# Designing a minibinder for a GntR family regulator

The target, a GntR family transcriptional regulator from Micromonosporaceae: MPYEQAEYRRIADGITGQIRSGELKAHEKLPSTAELAEKHHVSLATVNRAFGLLHDRGLVYGKQGKGVFVAEVE

The starting minibinder, 71 residues long: SEEDDDANIRNLRRYLRQIKREYPDELRRLENGDTDGFSEAQLDEVINYRSVLRWLRDILRAAGEDEEDDD

Co-folded model of the target and the binder:
């Protein structure tokens, strides 16, 4: 659990950086939970922990059946 | 798809149940604003638990109870 704890933050921080740099734009679809888990060699739970953090940062939102999207920032 | 959403929601619920089982007192204390004596790891875990719970709530709200279109 402690090593996965660090991984969820690294994933969230990476995506945060992409959003803030403009690499990922508002309403752009993020890779799926499964795709991110495979890419980073982590569990689905770890990716969802990262999405929880991103959601609290106001950076993402979900749409059922369609995925996770970059939130509109000011 | 709906099946992928169901699997993800089950995974989220399993994770939340596990953390609640492992940190019941810490979660109760955090709800009351009391984090005295928490280690860095405990604090991170219970704060993130609340983030994940809010994320699950947003996913469930979007799951067809509200078909919200932005105006």
């Amino acid at each position: 659990m402690p090593y996965e704890q660090a991984e969820y933050r690294r994933i969230a921080d990476g995506i945060t950086g992409q959003i803030r740099s403009g690499e990922l734009k508002a309403h752009e679809k993020l890779p799926s939970t499964a795709e991110l888990a495979e890419k980073h060699h982590v569990s689905l739970a770890t990716v969802n922990r990262a999405f929880g953090l991103l959601h609290d940062r106001g950076l993402v939102y979900g749409k059922q059946g369609k995925g996770v999207f970059v939130a509109e920032v000011e | 798809s709906e099946e992928d959403d169901d699997a993800n929601i089950r995974n989220l619920r399993r994770y939340l149940r596990q953390i609640k089982r492992e940190y019941p007192d810490e979660l109760r204390r955090l709800e009351n604003g009391d984090t005295d004596g928490f280690s860095e790891a405990q604090l991170d875990e219970v704060i993130n638990y609340r983030s994940v719970l809010r994320w699950l709530r947003d996913i469930l709200r979007a799951a067809g109870e509200d078909e919200e279109d932005d105006d």

Binder helices 1 and 3 face the site. There the target offers charged helical residues (Arg9, Arg49, Asp56), a largely nonpolar patch around Phe51, Tyr61 and Val68, and a loop at Gln64 and Gly65. Below, residues belong to the binder unless marked as the target's.

All structures and outcomes here are computed, and none comes from an assay. Each mutant is built on and compared with the current lead, initially the starting design.

## 1. D44E+V52I

Q: What happens to binding in the D44E+V52I mutant?

A: It likely drops sharply. On helix 3, Glu44 keeps aspartate's bonds to target Tyr8 and Arg9 and adds contact with target Gln5, while Ile52, like valine, rests against target Arg49. However, Asn11 and Tyr15 lose contacts around target Leu44 and Ala45. The added bulk may shift helix 1, though neither substitution is tested alone.

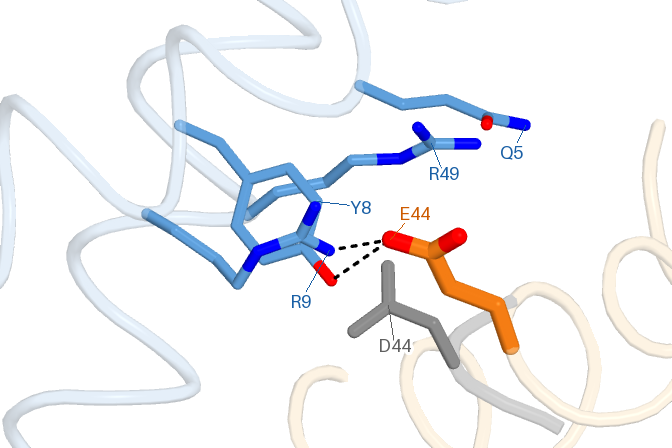
D44E beside target Gln5, Tyr8, Arg9 and Arg49, with the old side chain gray, the new one orange and target residues blue. Each close-up shows one of several predicted models, with close polar atoms joined by dashes; the discussion ignores those that don't recur across predictions.

## 2. N8S

Q: Is N8S better, worse or the same for binding?

A: Worse, by prediction. Asn8 on helix 1 hydrogen-bonds to target Asn48, whereas the shorter serine only grazes target Thr33 and Asn48. Contacts with target Leu44 and Ala45 also disappear.

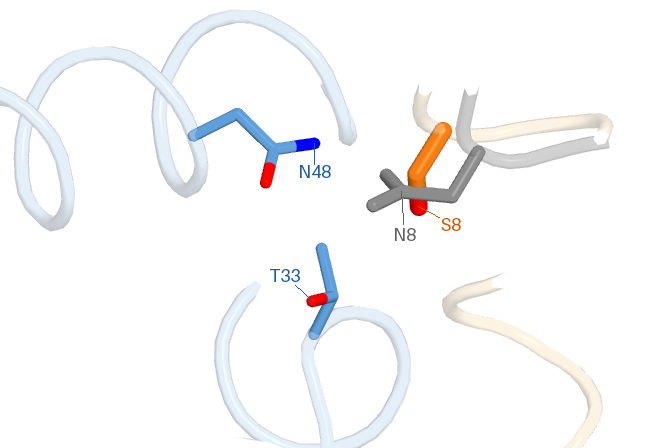
N8S beside target Thr33 and Asn48.

## 3. I47L

Q: In what direction, if any, does I47L move binding?

A: It is expected to stay about level, so the current lead stands. Neither side chain at this helix 3 position makes lasting contact with the target.

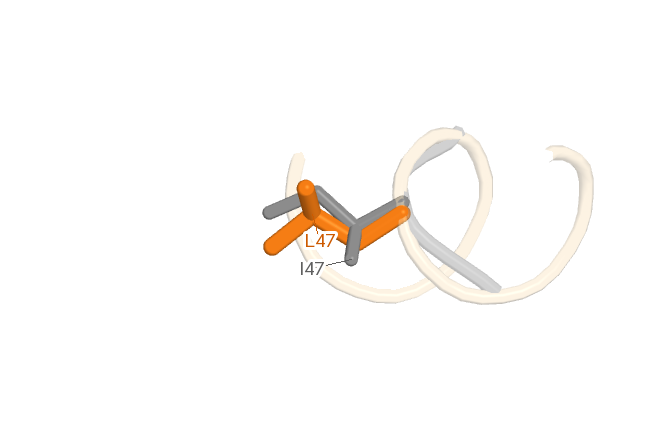
I47L, with no target residue near enough to draw.

## 4. N8L

Q: Is binding preserved in the N8L mutant?

A: It is predicted to be preserved and improved, and N8L joins the current lead. Leucine trades the hydrogen bond to target Asn48 for packing against target Gly67 and Val68. Ile9 also gains contact with target Gln64, although Asp5 and Asn11 lose hydrogen bonds to the target's backbone. Together with N8S, this suggests that position 8 benefits from a nonpolar side chain long enough to reach the target's strand.

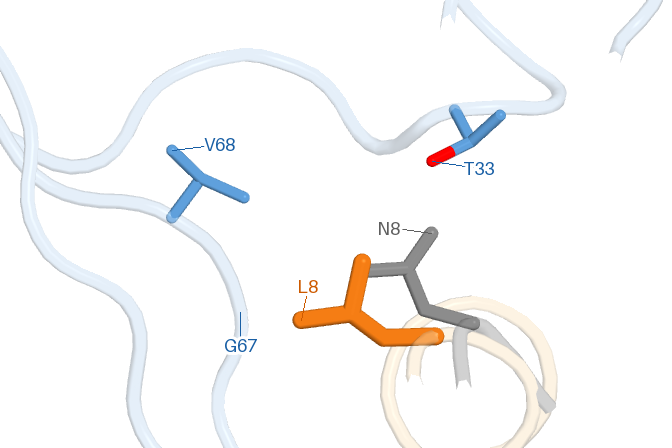
N8L beside target Thr33, Gly67 and Val68, with the old binder overlaid on the new pose.

## 5. W55S

Q: Is the binder improved by W55S?

A: It appears not; predicted binding is far worse. Trp55 on helix 3 covers a broad patch including target Phe51, His55, Tyr61 and Val68. With serine, no reliable complex emerges, plausibly because a small polar group leaves that surface uncovered.

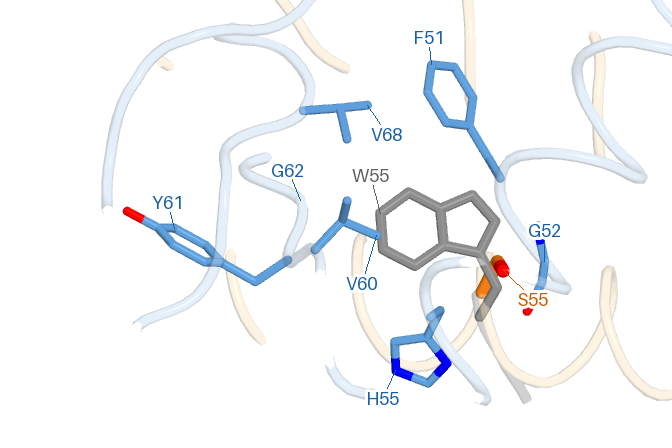
W55S overlaid on the earlier pose, near target Phe51, His55, Tyr61 and Val68.

## 6. Y49M

Q: What happens to binding with Y49M?

A: It likely falls steeply. Tyr49 on helix 3 has no consistent target contact, yet the mutant's placement becomes uncertain. The contacts do not explain this, though tyrosine might support the binder's own fold.

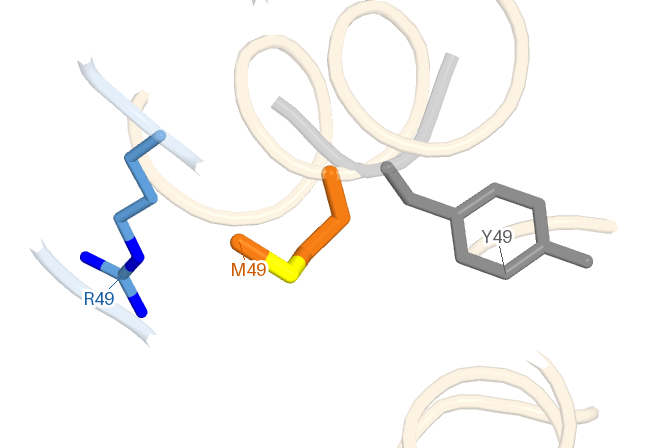
Y49M beside target Arg49.

## 7. D6E+A7F

Q: Is D6E+A7F better than, worse than or the same as the current lead?

A: Far worse, as modelled. On helix 1, Asp6 brushes target Gly65 and Glu6 instead brushes target Gln64, while neither Ala7 nor Phe7 steadily engages the target. Ser51 loses its hydrogen bond to the backbone of target Gly52, but these small changes hardly explain the drop.

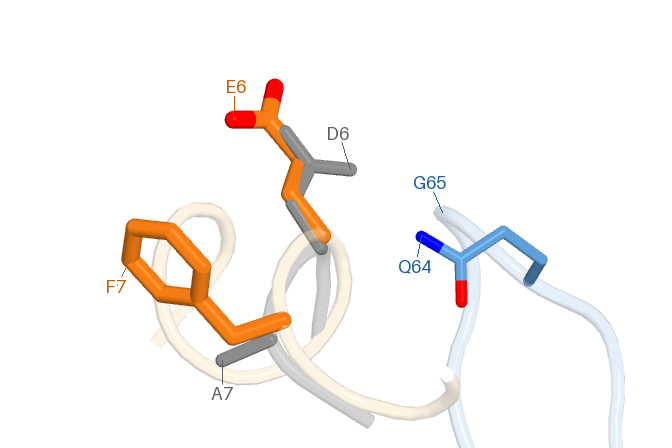
D6E+A7F beside target Gln64 and Gly65.

## 8. R54V

Q: Which way, if any, does R54V move binding?

A: Steeply downward, by prediction. Arg54 on helix 3 forms a salt bridge with target Asp56. Valine has neither the charge nor the reach for this, which may be why the mutant finds no convincing fit.

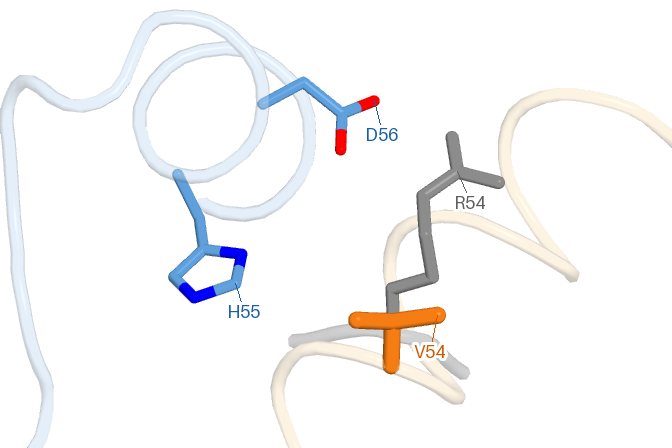
R54V beside target His55 and Asp56.

## 9. A7F+Y49M

Q: Is binding preserved with A7F+Y49M?

A: No, it is predicted to be greatly reduced. Neither original residue holds on to the target, so contacts do not explain why the complex becomes unreliable. Y49M is damaging alone and could be enough.

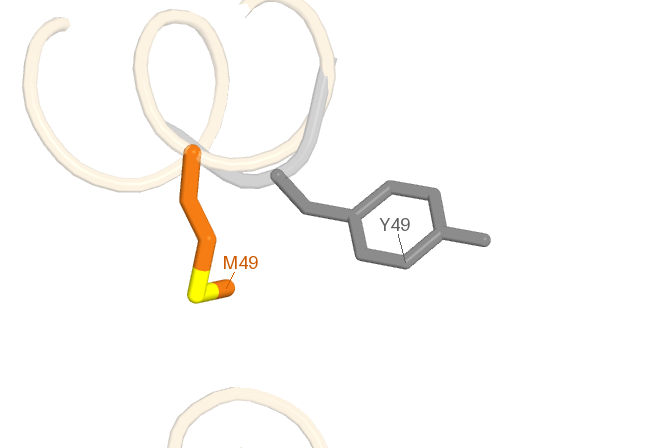
Y49M, with no target residue close enough to show.

## 10. I9N

Q: Does I9N improve the binder?

A: Apparently not; computed binding worsens greatly. Ile9 on helix 1 lies against target Gln64, which asparagine scarcely reaches. Ile59 picks up contact there, but Ser51 and Trp55 lose interactions with target Gly52. Nonpolar bulk at position 9 may help seat the binder against the loop.

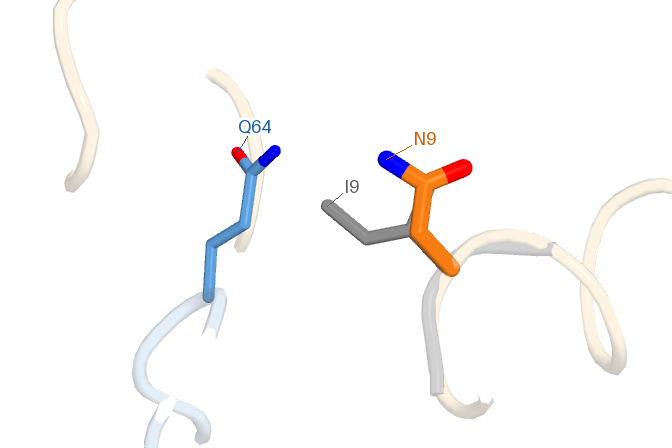
I9N beside target Gln64.

## 11. N11D+Y15E

Q: What does N11D+Y15E do to binding?

A: It likely weakens it greatly. On helix 1, the backbone of Asn11 hydrogen-bonds to target Asn48, while Asp11 merely skims target Leu44. Glu15 replaces tyrosine's hydrogen bond to target Arg49 with a salt bridge but loses target Ala45, and Leu8 and Ile9 lose packing too. The new charge pairing apparently cannot repay these losses.

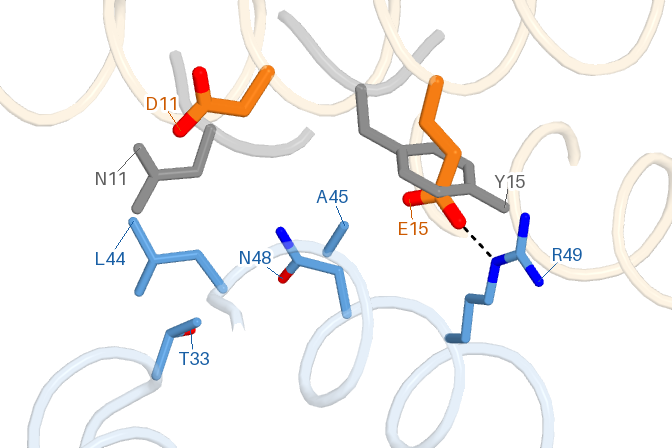
N11D+Y15E beside target Thr33, Leu44, Ala45, Asn48 and Arg49.

## 12. E45F

Q: Does E45F bind better, worse or the same?

A: Much worse, by prediction. Glu45 on helix 3 pairs with the positive charge of target Arg49. Bulky, neutral phenylalanine cannot form that salt bridge, a likely reason the mutant has no dependable placement.

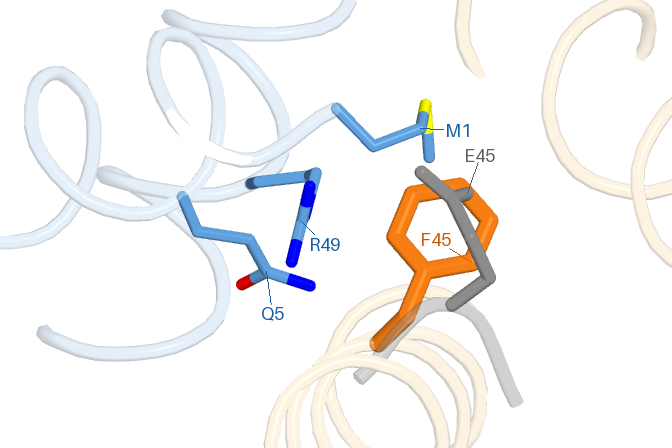
E45F beside target Met1, Gln5 and Arg49.

## 13. E45K+R54A

Q: In what direction, if any, does E45K+R54A shift binding?

A: Far downward, as computed. The substitutions remove the salt-bridge partners of target Arg49 and Asp56, and Lys45 may also repel that arginine. No trustworthy arrangement remains to inspect.

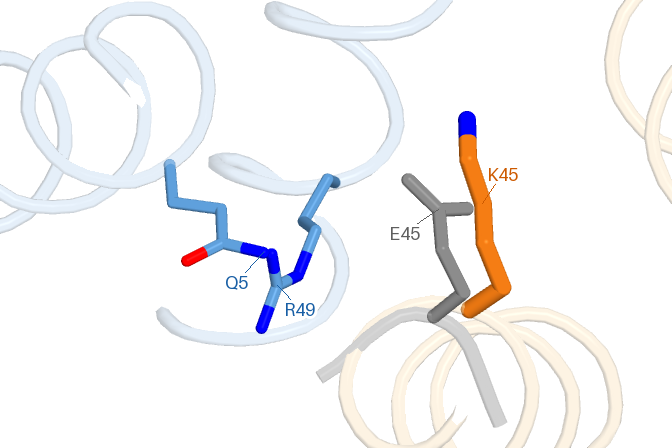
E45K beside target Gln5 and Arg49.

## 14. W55V

Q: Does W55V preserve binding?

A: No, predicted binding is much reduced, and the binder's position is unclear. Valine is nonpolar but probably too short to span target Phe51, Tyr61 and Val68 as tryptophan does. Hydrophobic character alone seems insufficient here.

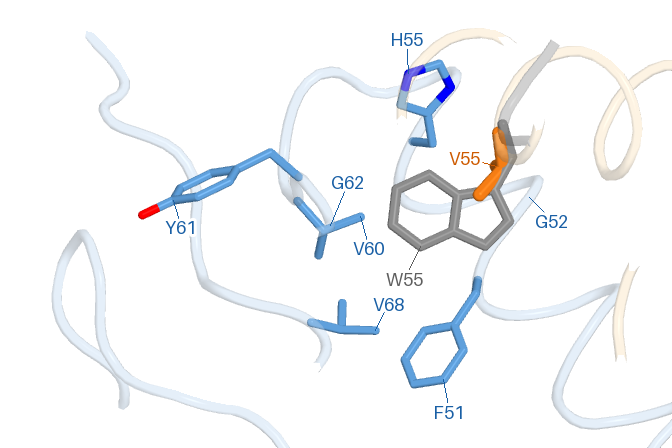
W55V overlaid on the earlier pose, near target Phe51, His55, Tyr61 and Val68.

## 15. L12H+D58K

Q: Is the binder improved by L12H+D58K?

A: It appears not; modelled binding is far poorer. Leu12 on helix 1 leans on target Asn48, and Asp58 on helix 3 hydrogen-bonds to target His55. The mutant cannot be placed reliably, and the polar ring, the charge reversal or both could be responsible.

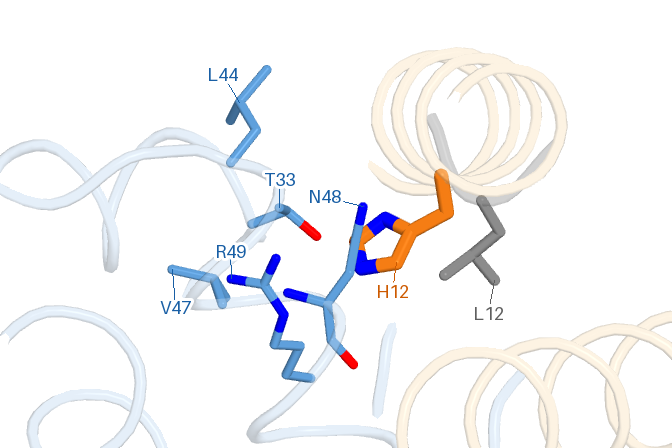
L12H overlaid on the earlier pose, near target Thr33, Leu44, Val47, Asn48 and Arg49.

## 16. D6E+W55F

Q: What happens to binding in the D6E+W55F mutant?

A: It likely goes up, and both substitutions enter the current lead. Glu6 settles against target Gly65, which aspartate only brushes. Phe55 gives up target Gly52 and Val60 but retains target Phe51, His55, Tyr61, Gly62 and Val68, so a smaller aromatic ring seems sufficient. Elsewhere, the Ser1 backbone bonds to target Glu35, Asp5 meets target Lys29, and Asp44 regains its salt bridge with target Arg9. Neither substitution can be credited alone.

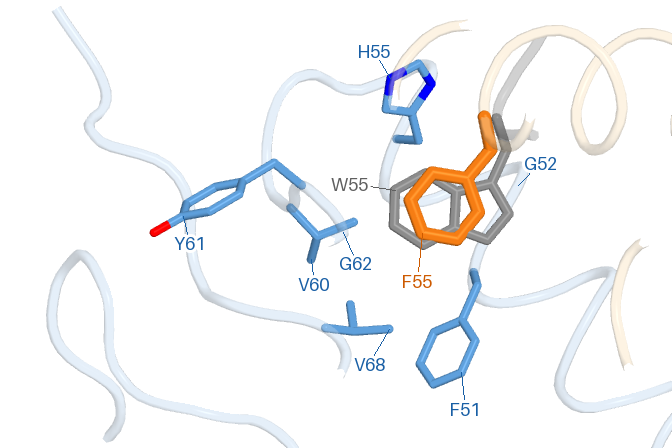
W55F beside target Phe51, Gly52, His55, Val60, Tyr61, Gly62 and Val68.

## 17. Y15D+D58L

Q: Is Y15D+D58L better, worse or the same for binding?

A: Far worse, by prediction, with no credible complex. Aspartate probably cannot replace the Tyr15 ring across target Ala45, Asn48 and Arg49, and leucine's side chain cannot keep the Asp58 hydrogen bond to target His55. Their separate effects are unknown.

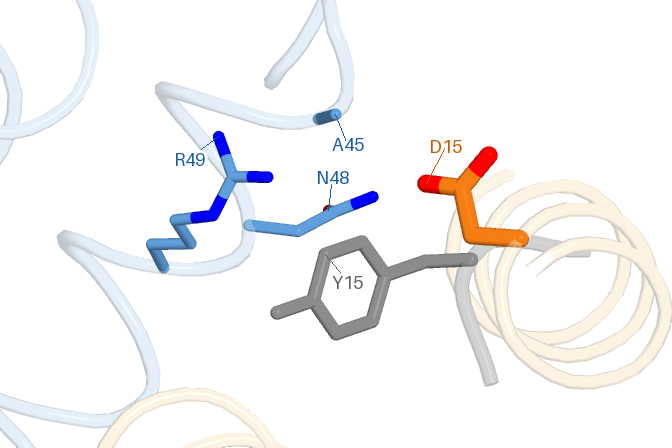
Y15D overlaid on the earlier pose, near target Ala45, Asn48 and Arg49.

## What the target wants

The best design carries D6E+N8L+W55F. Its interface is confidently modelled, and its predicted binding is far better than the starting design's.

Its sequence: SEEDDEALIRNLRRYLRQIKREYPDELRRLENGDTDGFSEAQLDEVINYRSVLRFLRDILRAAGEDEEDDD

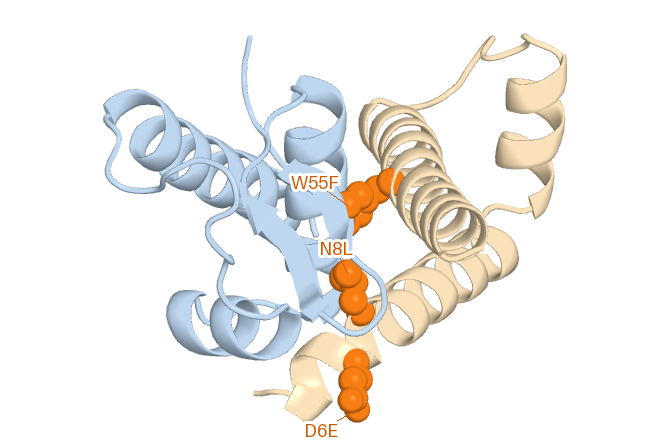
The whole final complex, with the target pale blue, the binder pale orange and the substituted side chains as orange spheres.

On helix 3, the predictions favor an aromatic ring at position 55 over target Phe51, Tyr61 and Val68, along with complementary charges: Glu45 for target Arg49 and Arg54 for target Asp56. On helix 1, they favor nonpolar Leu8 against target Gly67 and Val68, and Ile9 against target Gln64. Keeping Asn11, Leu12, Tyr15, Asp44 and Asp58 looks prudent, although that evidence comes only from paired substitutions.

The predictions argue against small residues at position 55, short polar ones at 8 or 9, and removing the charge at 45 or 54. They also disfavor replacing Tyr49 with methionine, a reminder that a residue can matter without steadily touching the target.